The target is a STAS/SEC14 domain-containing protein from Chryseolinea soli.

Target sequence: MQLFFETDYIIISYDKANQVLVGKWKIAPTSAEFREGMNSLIAAMEHFKTGKILTDTTYLGTIHPNDQRWSATEWKQRATKVGYSKIAIIIPADVFTQMAVEDTINQLESPLLFAYFNNTEDAIDWIK

Starting nanobody, numbered sequentially along the chain: EVQLVESGGGLVQAGGSLRLSCVASGIKLSLYNVAWYRQPPGNERDWVATIQFGRIEYADSVKGRFTVSRDNAKNTLYLQMNSLEPEDTATYYCWDLMLAIWGQGTLVTVSS

The two are predicted to dock like this:
């Protein structure tokens, strides 16, 4: 694991063996911190030349819908230009167990592949 | 191709109720991360309510009057709107947070 960026709210590292960015939200960020962390993920993808992100959102909390919309539109458009293609999302175990099993991995035809997990091992196995 | 289709809009008198539906079509879409927005005539789209993995949040202007619910078997998200006011007049849209897609909208008109 090679450290790229760390603040009190996010740590971003590169897993060279699997060629995956690993982002962990350490606490629930403010709107500004959320967008800074997301933009730093773009910088990391460009730096390490990978479009694969494993993100641990266990402590992320609920993100304001306008920030979620920004991440799904403006941020995603920018991220795709630097190769963003696949994301494994670790969510709290109680949320994960509420999902139907078939819904944890996106089955839709989409340029972005995404899936939800409750642990790092399964997330790595899927994204590598 | 994935589409979101809103329905249930119409004309209602102040104090009345309507239930809006949002249905995903073309494929099985689970609707775990969906928001309701509304666009009043001549204005921008404003956030109304969001469901994120069973966690539901509302804009202050609709708290206590609007309720979001989900029917997994029908792939349908509902917005129950009670105690409607003329200021609730708008075109209502559902929006998938992860896929970043909008529905066509359904018009709600609340007369005084």
């Amino acid at each position: 694991m090679q450290l790229f960026f760390e603040t009190d709210y996010i740590i971003i590292s590169y897993d060279k063996a699997n060629q995956v960015l690993v982002g962990k939200w350490k606490i629930a960020p403010t709107s500004a911190e959320f967008r800074e962390g997301m933009n730093s993920l773009i910088a990391a993808m460009e730096h390490f030349k990978t479009g694969k992100i494993l993100t641990d959102t266990t402590y992320l909390g609920t993100i304001h819908p306008n920030d979620q919309r920004w991440s799904a539109t403006e941020w995603k458009q920018r991220a795709t230009k630097v190769g963003y293609s696949k994301i494994a999302i670790i969510i709290p175990a109680d949320v994960f167990t509420q999902m139907a099993v078939e819904d944890t991995i996106n089955q839709l035809e989409s340029p972005l592949l995404f899936a939800y997990f409750n642990n790092t091992e399964d997330a790595i196995d899927w994204i590598k | 191709e994935v589409q979101l289709v809103e329905s249930g809009g119409g004309l209602v008198q102040a104090g009345g109720s309507l239930r809006l539906s949002c249905v995903a079509s073309g494929i099985k879409l689970s609707l775990y991360n969906v928001a309701w927005y509304r666009q009043p005539p001549g204005n921008e789209r404003d956030w109304v309510a969001t469901i994120q993995f069973g966690r539901i949040e509302y804009a202050d202007s609709v708290k206590g009057r609007f309720t979001v619910s989900r029917d997994n078997a029908k792939n349908t998200l509902y917005l129950q709107m009670n105690s409607l006011e003329p200021e609730d007049t708008a075109t209502y849209y559902c929006w998938d947070l992860m896929l970043a897609i909008w529905g066509q909208g359904t018009l709600v008109t609340v007369s005084s």

Nothing here comes from a binding experiment: every structure and outcome is predicted.

## Variant 1: positions 32 and 57

We begin with p.Tyr32Leu/p.Glu57Gln. The binder's CDR1 Tyr32 rests on target Met99 and hydrogen-bonds to Asp103 and the Ala100 backbone, while CDR2 Glu57 touches target Thr62.

Here's the takeaway: predicted binding holds about steady. Gln57 keeps its partner, but Leu32 finds no stable contact, suggesting that the tyrosine adds little in this pose. The starting design remains the running best.

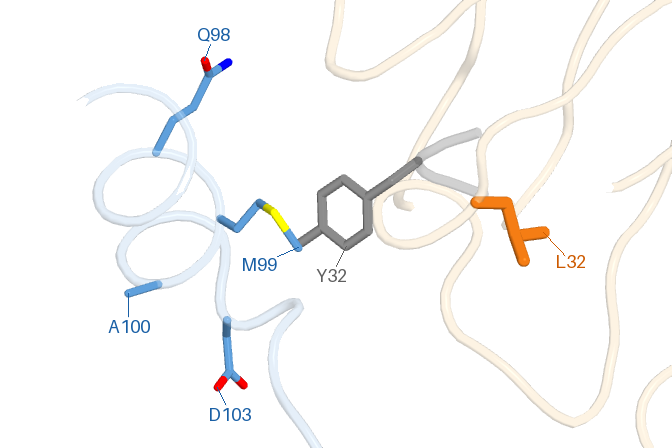
Position 32 in p.Tyr32Leu, with the old side chain gray, the new one orange, and target residues including Met99 and Asp103 blue. Each close-up shows one of several predicted models, with close polar atoms joined by dashes; the text goes by what most predictions agree on, which may be fewer bonds.

## Variant 2: positions 33 and 97

Next comes p.Asn33Leu/p.Leu97Trp. The binder's Asn33, in CDR1, grazes target Tyr116, and Leu97, in CDR3, lies against target Gln68.

The pair greatly enhances predicted affinity. Leu33 still only grazes Tyr116, but Trp97 covers target Ile63 and Gln68 and hydrogen-bonds to Ser71 and the Gln68 backbone. An indole offers both a broad face and an NH donor, which may explain the gain, though neither mutation is tested alone. Both are carried forward.

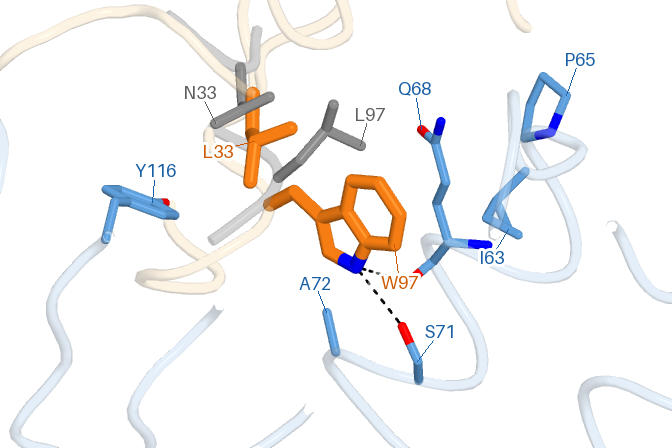
The p.Asn33Leu/p.Leu97Trp sites with target Ile63, Gln68, Ser71 and Tyr116.

## Variant 3: positions 97 and 98

In CDR3, p.Trp97Phe/p.Met98Phe replaces that tryptophan and its neighbor, which sits on target strand residues Ile89 and Phe114.

With these mutations, the modelled complex seems far more loosely bound. Phe97 touches target Gln68, Ser71 and Ala72 but cannot make the indole's hydrogen bonds. Phe98 trades Ile89 for Tyr116, and its rigid ring may fit less well than flexible methionine. The running best stays variant 2.

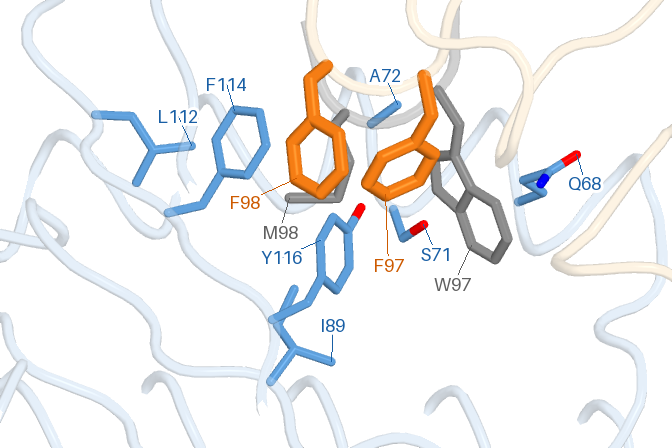
The p.Trp97Phe/p.Met98Phe sites with target Gln68, Ser71, Ile89 and Phe114.

## Variant 4: positions 28 and 95

The mutations are p.Lys28Leu/p.Trp95Leu. The binder's CDR1 Lys28 forms a salt bridge with target Glu102, and CDR3 Trp95 spans the target's helical Gln68, Arg69 and Ala72.

The takeaway is that predicted binding deteriorates sharply. The binder shifts, Leu28 loses the salt bridge, and Leu95 reaches only Ala72. Leucine is probably too small to cover this helix face, though the lost charge could also matter. Neither mutation is kept.

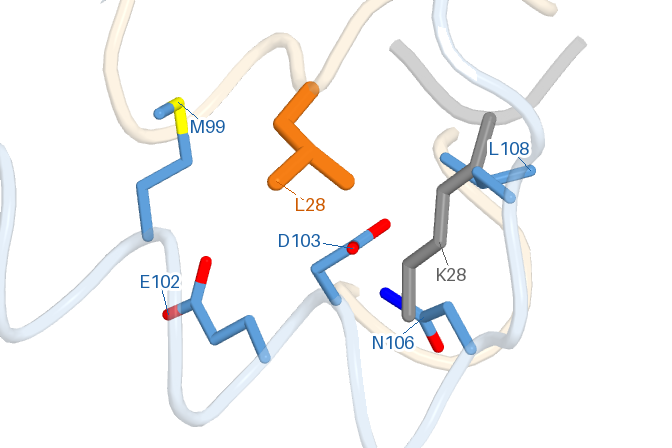
The p.Lys28Leu site near target Glu102, Asp103 and Leu108, with the old binder laid onto the new pose.

## Variant 5: positions 53 and 95

With p.Phe53Ala/p.Trp95Ser, two binder rings give way to small side chains. CDR2 Phe53 contacts target Ile91, Val95 and Tyr116, and Trp95 covers Gln68, Arg69 and Ala72.

The substitutions greatly reduce predicted affinity, and no reliable pose emerges. Losing so much nonpolar surface is a plausible cause, and Trp95 has now been replaced in two large setbacks. Variant 2 stands.

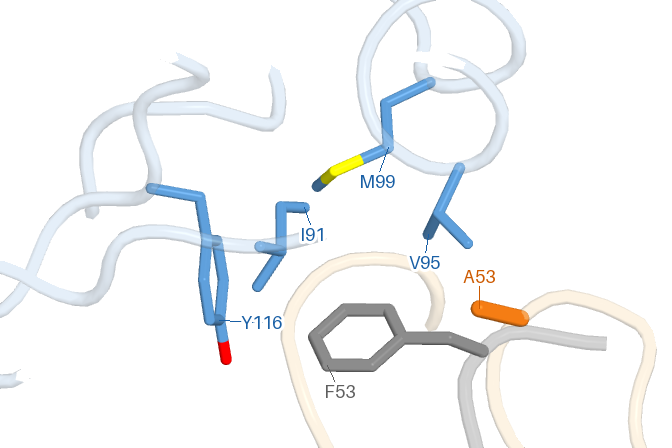
The p.Phe53Ala site near target Ile91, Val95 and Tyr116, with the variant laid onto the earlier pose.

## Variant 6: position 30

The single mutation p.Ser30Ile changes a CDR1 residue that touches target Asp103.

The modelled complex seems about as tightly bound as before. Ile30 meets the same aspartate, which presumably has little to offer a larger hydrophobic group. The running best is unchanged.

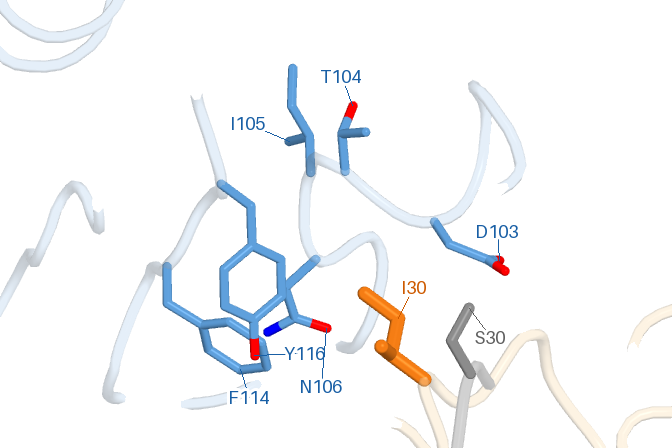
The p.Ser30Ile site with target Asp103 and Asn106.

## Variant 7: position 27

Also in CDR1, p.Ile27Arg puts a positive charge where the binder leans on target Leu108.

Here, predicted binding holds roughly steady. Arg27 pairs with target Glu109, and binder Arg70 with Glu102, but binder Lys28 loses its own bridge to Glu102. The gains and losses may simply cancel, so we continue from variant 2.

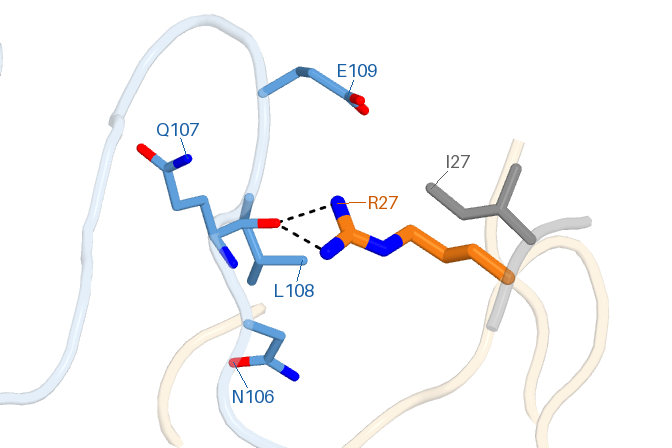
The p.Ile27Arg site with target Leu108 and Glu109.

## Variant 8: positions 30 and 53

Now consider p.Ser30Gly/p.Phe53Asn. The binder's Ser30 touches target Asp103, and Phe53 sits against target Ile91, Val95 and Tyr116.

This combination enhances predicted affinity, although both new residues only skim the target. The pose shifts: binder Tyr32 leaves target Met99 and Asp103 for Ile89 and Ile91, binder Ile27 reaches Phe114, and the Lys28 salt bridge disappears. Less bulk and a more flexible loop may let CDR1 settle onto the hydrophobic strands. This becomes the running best.

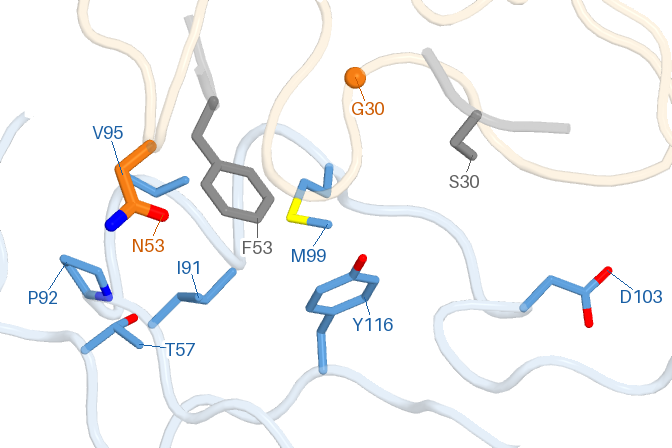
The p.Ser30Gly/p.Phe53Asn sites with target Thr57, Ile91, Val95 and Asp103.

## Variant 9: positions 53 and 97

The pair p.Asn53Phe/p.Trp97Leu restores two starting residues. The binder's Asn53 lightly touches target Thr57, Ile91, Pro92 and Val95, while Trp97 hydrogen-bonds to Ser71 and the Gln68 backbone.

The modelled complex seems much more loosely bound. Phe53 regains its hydrophobic partners, but the pose shifts and binder Tyr32 returns from the strands to target Met99. Leu97 touches only Gln68. Losing both the strand packing and the indole's hydrogen bonds likely outweighs what the phenylalanine adds. We keep variant 8.

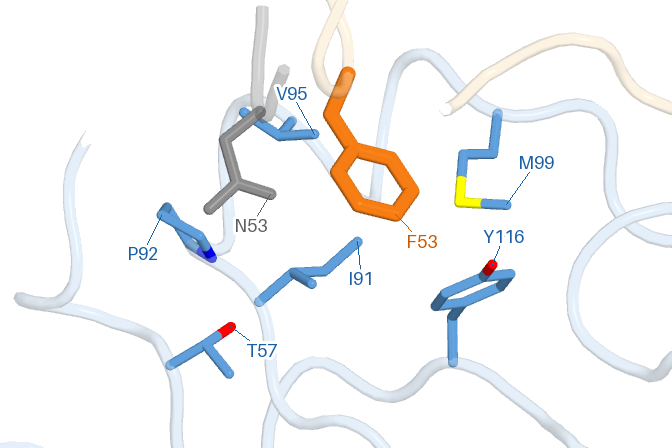
The p.Asn53Phe site with target Ile91, Val95, Met99 and Tyr116.

## Variant 10: positions 32 and 33

In p.Tyr32Glu/p.Leu33Gly, two CDR1 neighbors change. Tyr32 now lies on target Ile89, Ile91 and Tyr116, and Leu33 on target Ile63 and Gln68.

The upshot is a steep decline in predicted binding. Glu32 retains only Tyr116, and Gly33 has no lasting contact. A carboxylate probably suits this oily surface poorly, and glycine leaves no side chain to pack. Both mutations are dropped.

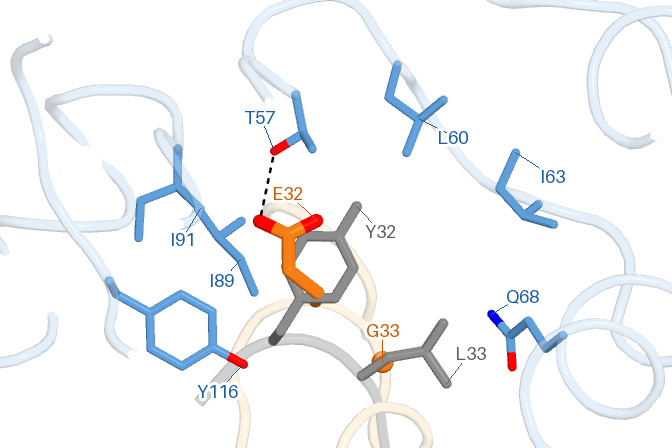
The p.Tyr32Glu/p.Leu33Gly sites with target Ile63, Gln68, Ile89 and Ile91.

## Variant 11: positions 32 and 98

Next is p.Tyr32Trp/p.Met98Thr. The binder's Tyr32 occupies the patch around target Ile89 and Ile91. Its Met98 contacts target Ile87, Phe114 and Tyr116, with a backbone hydrogen bond to Lys76.

These substitutions reduce predicted affinity. Trp32 reaches target Thr57 and Leu60 but gives up Ile91 and Tyr116, while Thr98 loses Ile87 and Lys76. New hydrogen bonds, from Trp32 to Thr57 and from Thr98 to Tyr116, apparently cannot make up for that. Variant 8 remains the running best.

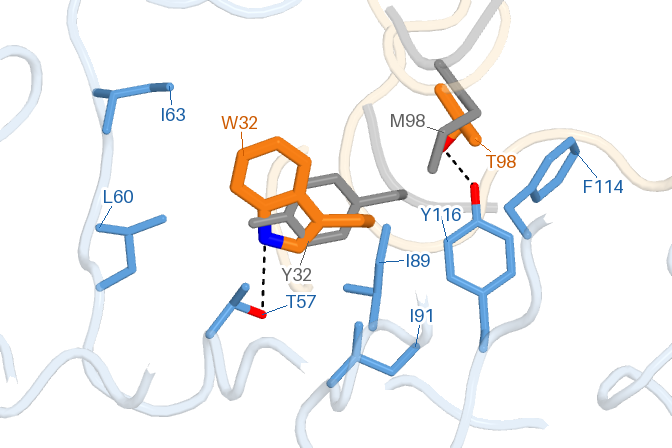
The p.Tyr32Trp/p.Met98Thr sites with target Thr57, Ile89, Phe114 and Tyr116.

## Variant 12: positions 50 and 98

The mutations here are p.Thr50Lys/p.Met98Val. The binder's CDR2 Thr50 hydrogen-bonds to target Gln68, and Met98 stretches across target Ile87, Phe114 and Tyr116.

With this pair, the complex is predicted to be far looser, and its arrangement is uncertain. Lysine may be too long for the spot beside Gln68, or valine too short to reach across the strands. Neither is carried forward.

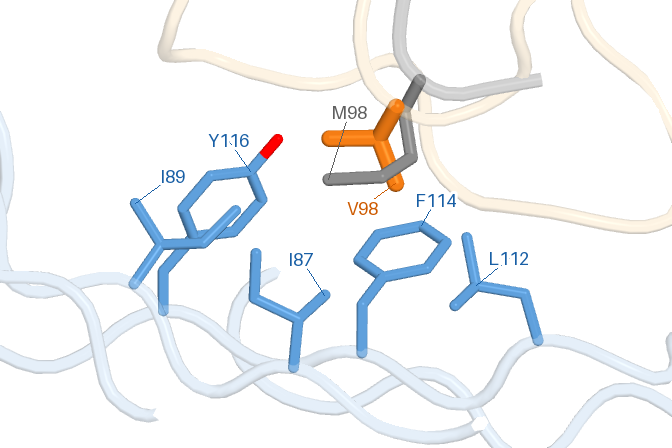
The p.Met98Val site with target Ile87, Phe114 and Tyr116.

## Variant 13: positions 95 and 98

Within CDR3, p.Trp95Asn/p.Met98Tyr alters the binder's contacts with both the target helix, at Gln68, Arg69 and Ala72, and the strands, at Ile87, Phe114 and Tyr116.

The takeaway: predicted binding deteriorates badly. There is no trustworthy pose to inspect, but the result fits the pattern that replacing Trp95 or Met98 accompanies a loss. The running best is still variant 8.

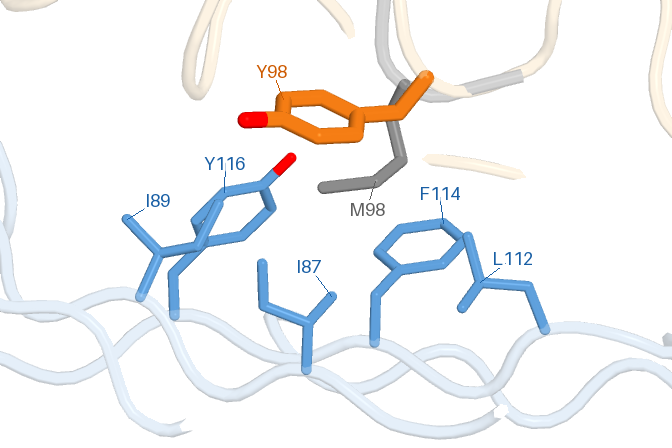
The p.Met98Tyr site near target Ile87, Phe114 and Tyr116, with the variant laid onto the earlier pose.

## Variant 14: positions 35 and 100

In p.Ala35Pro/p.Ala100Arg, two binder alanines change. Ala35, at the end of CDR1, grazes target Gln68, and CDR3 Ala100 sits against target Ala72.

The substitutions sharply reduce predicted affinity and leave the pose unresolved. Proline could distort the binder's backbone, while arginine would bring bulk and positive charge close to target Arg69 and Lys76. Both alanines stay.

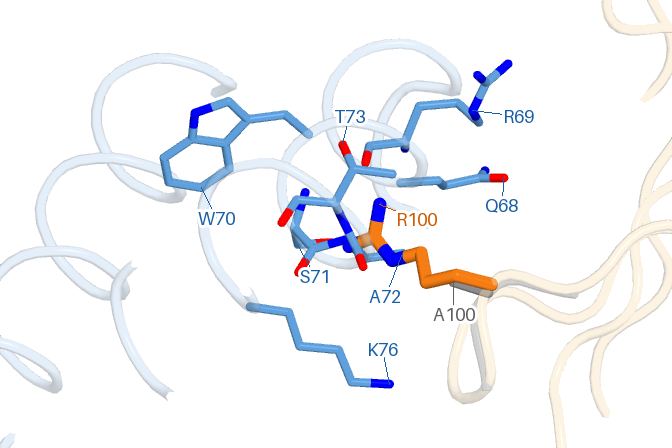
The p.Ala100Arg site near target Arg69, Ala72 and Lys76, with the variant laid onto the earlier pose.

## Variant 15: positions 33 and 53

The pair p.Leu33Thr/p.Asn53Val introduces two beta-branched residues. The binder's Leu33 contacts target Ile63 and Gln68, and Asn53 skims the region around target Thr57 and Ile91.

The modelled complex seems more loosely bound. Thr33 merely brushes target Tyr116. Val53 nestles against Ile91 and Val95, but binder Tyr32 loses Ile89 and Ile91. As in variant 9, a hydrophobic residue at 53 may compete with CDR1 for this surface, though the shorter residue at 33 could also be responsible. Variant 8 is retained.

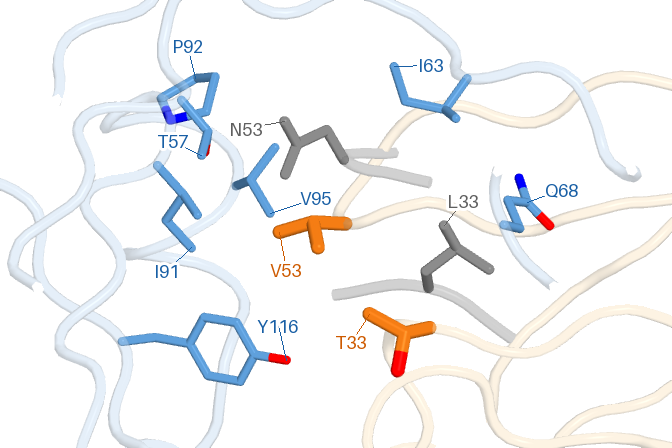
The p.Leu33Thr/p.Asn53Val sites with target Ile63, Gln68, Ile91 and Val95.

## Variant 16: position 32

The mutation p.Tyr32Phe removes just the hydroxyl from the binder ring that rests on target Ile89, Ile91 and Tyr116.

Here's the takeaway: predicted binding improves. Phe32 fits among target Thr57, Leu60, Ile63, Ile89 and Tyr116. Binder Leu31 picks up Ile91, and binder Asn53 hydrogen-bonds to Thr57. The ring probably settles more easily into this largely nonpolar pocket without a hydroxyl to accommodate. This is the new running best.

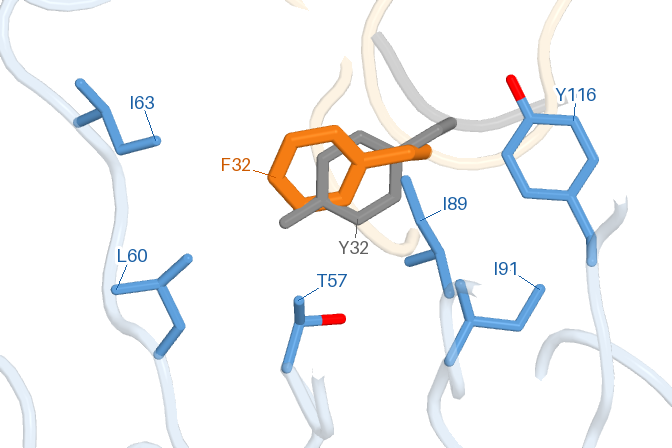
The p.Tyr32Phe site with target Thr57, Leu60, Ile63, Ile89 and Tyr116.

## Variant 17: position 35

With p.Ala35Val, a binder residue that only just reaches target Gln68 grows slightly.

The substitution greatly reduces predicted affinity. Val35 makes the same faint contact, so the contacts don't explain the loss. Crowding within the binder is one possibility, and the mutation is not kept.

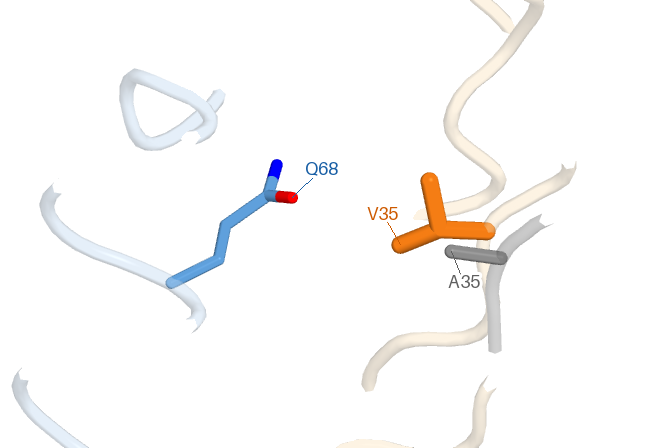
The p.Ala35Val site with target Gln68.

## What this target wants

The best design overall is variant 16, which carries p.Ser30Gly/p.Tyr32Phe/p.Asn33Leu/p.Phe53Asn/p.Leu97Trp. It is predicted to bind far better than the start, with a confidently modelled interface.

Final sequence: EVQLVESGGGLVQAGGSLRLSCVASGIKLGLFLVAWYRQPPGNERDWVATIQNGRIEYADSVKGRFTVSRDNAKNTLYLQMNSLEPEDTATYYCWDWMLAIWGQGTLVTVSS

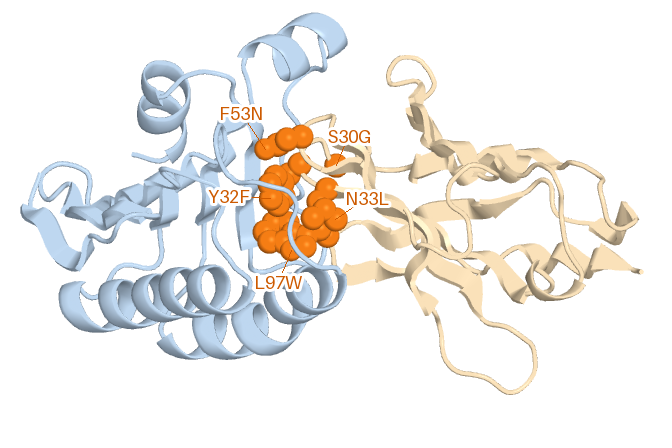
The final complex, with the target pale blue, the binder pale orange and side chains that differ from the start as orange spheres.

The predictions favor a binder that covers two surfaces. On the target helix bearing Gln68, Arg69, Ser71 and Ala72, they favor tryptophans at binder positions 95 and 97, the first for breadth and the second also for hydrogen bonding. Around them, Leu33 and Thr50 meet target Gln68, and a small Ala100 fits against target Ala72.

On the target's hydrophobic strands and neighboring loops, they favor phenylalanine at binder position 32 and a long, flexible methionine at 98. Small, polar Asn53, together with Gly30, appears to let CDR1 reach this surface. Of the retained mutations, only Phe32 is tested alone, so the other assignments are inferences.

The models argue against shrinking either tryptophan, replacing Met98 with rings or short branched residues, putting a charge at 32, using a hydrophobic residue at 53, or enlarging Ala35. Peripheral salt bridges seem to offer little, and the predictions favor close nonpolar packing supported by well-placed hydrogen bonds.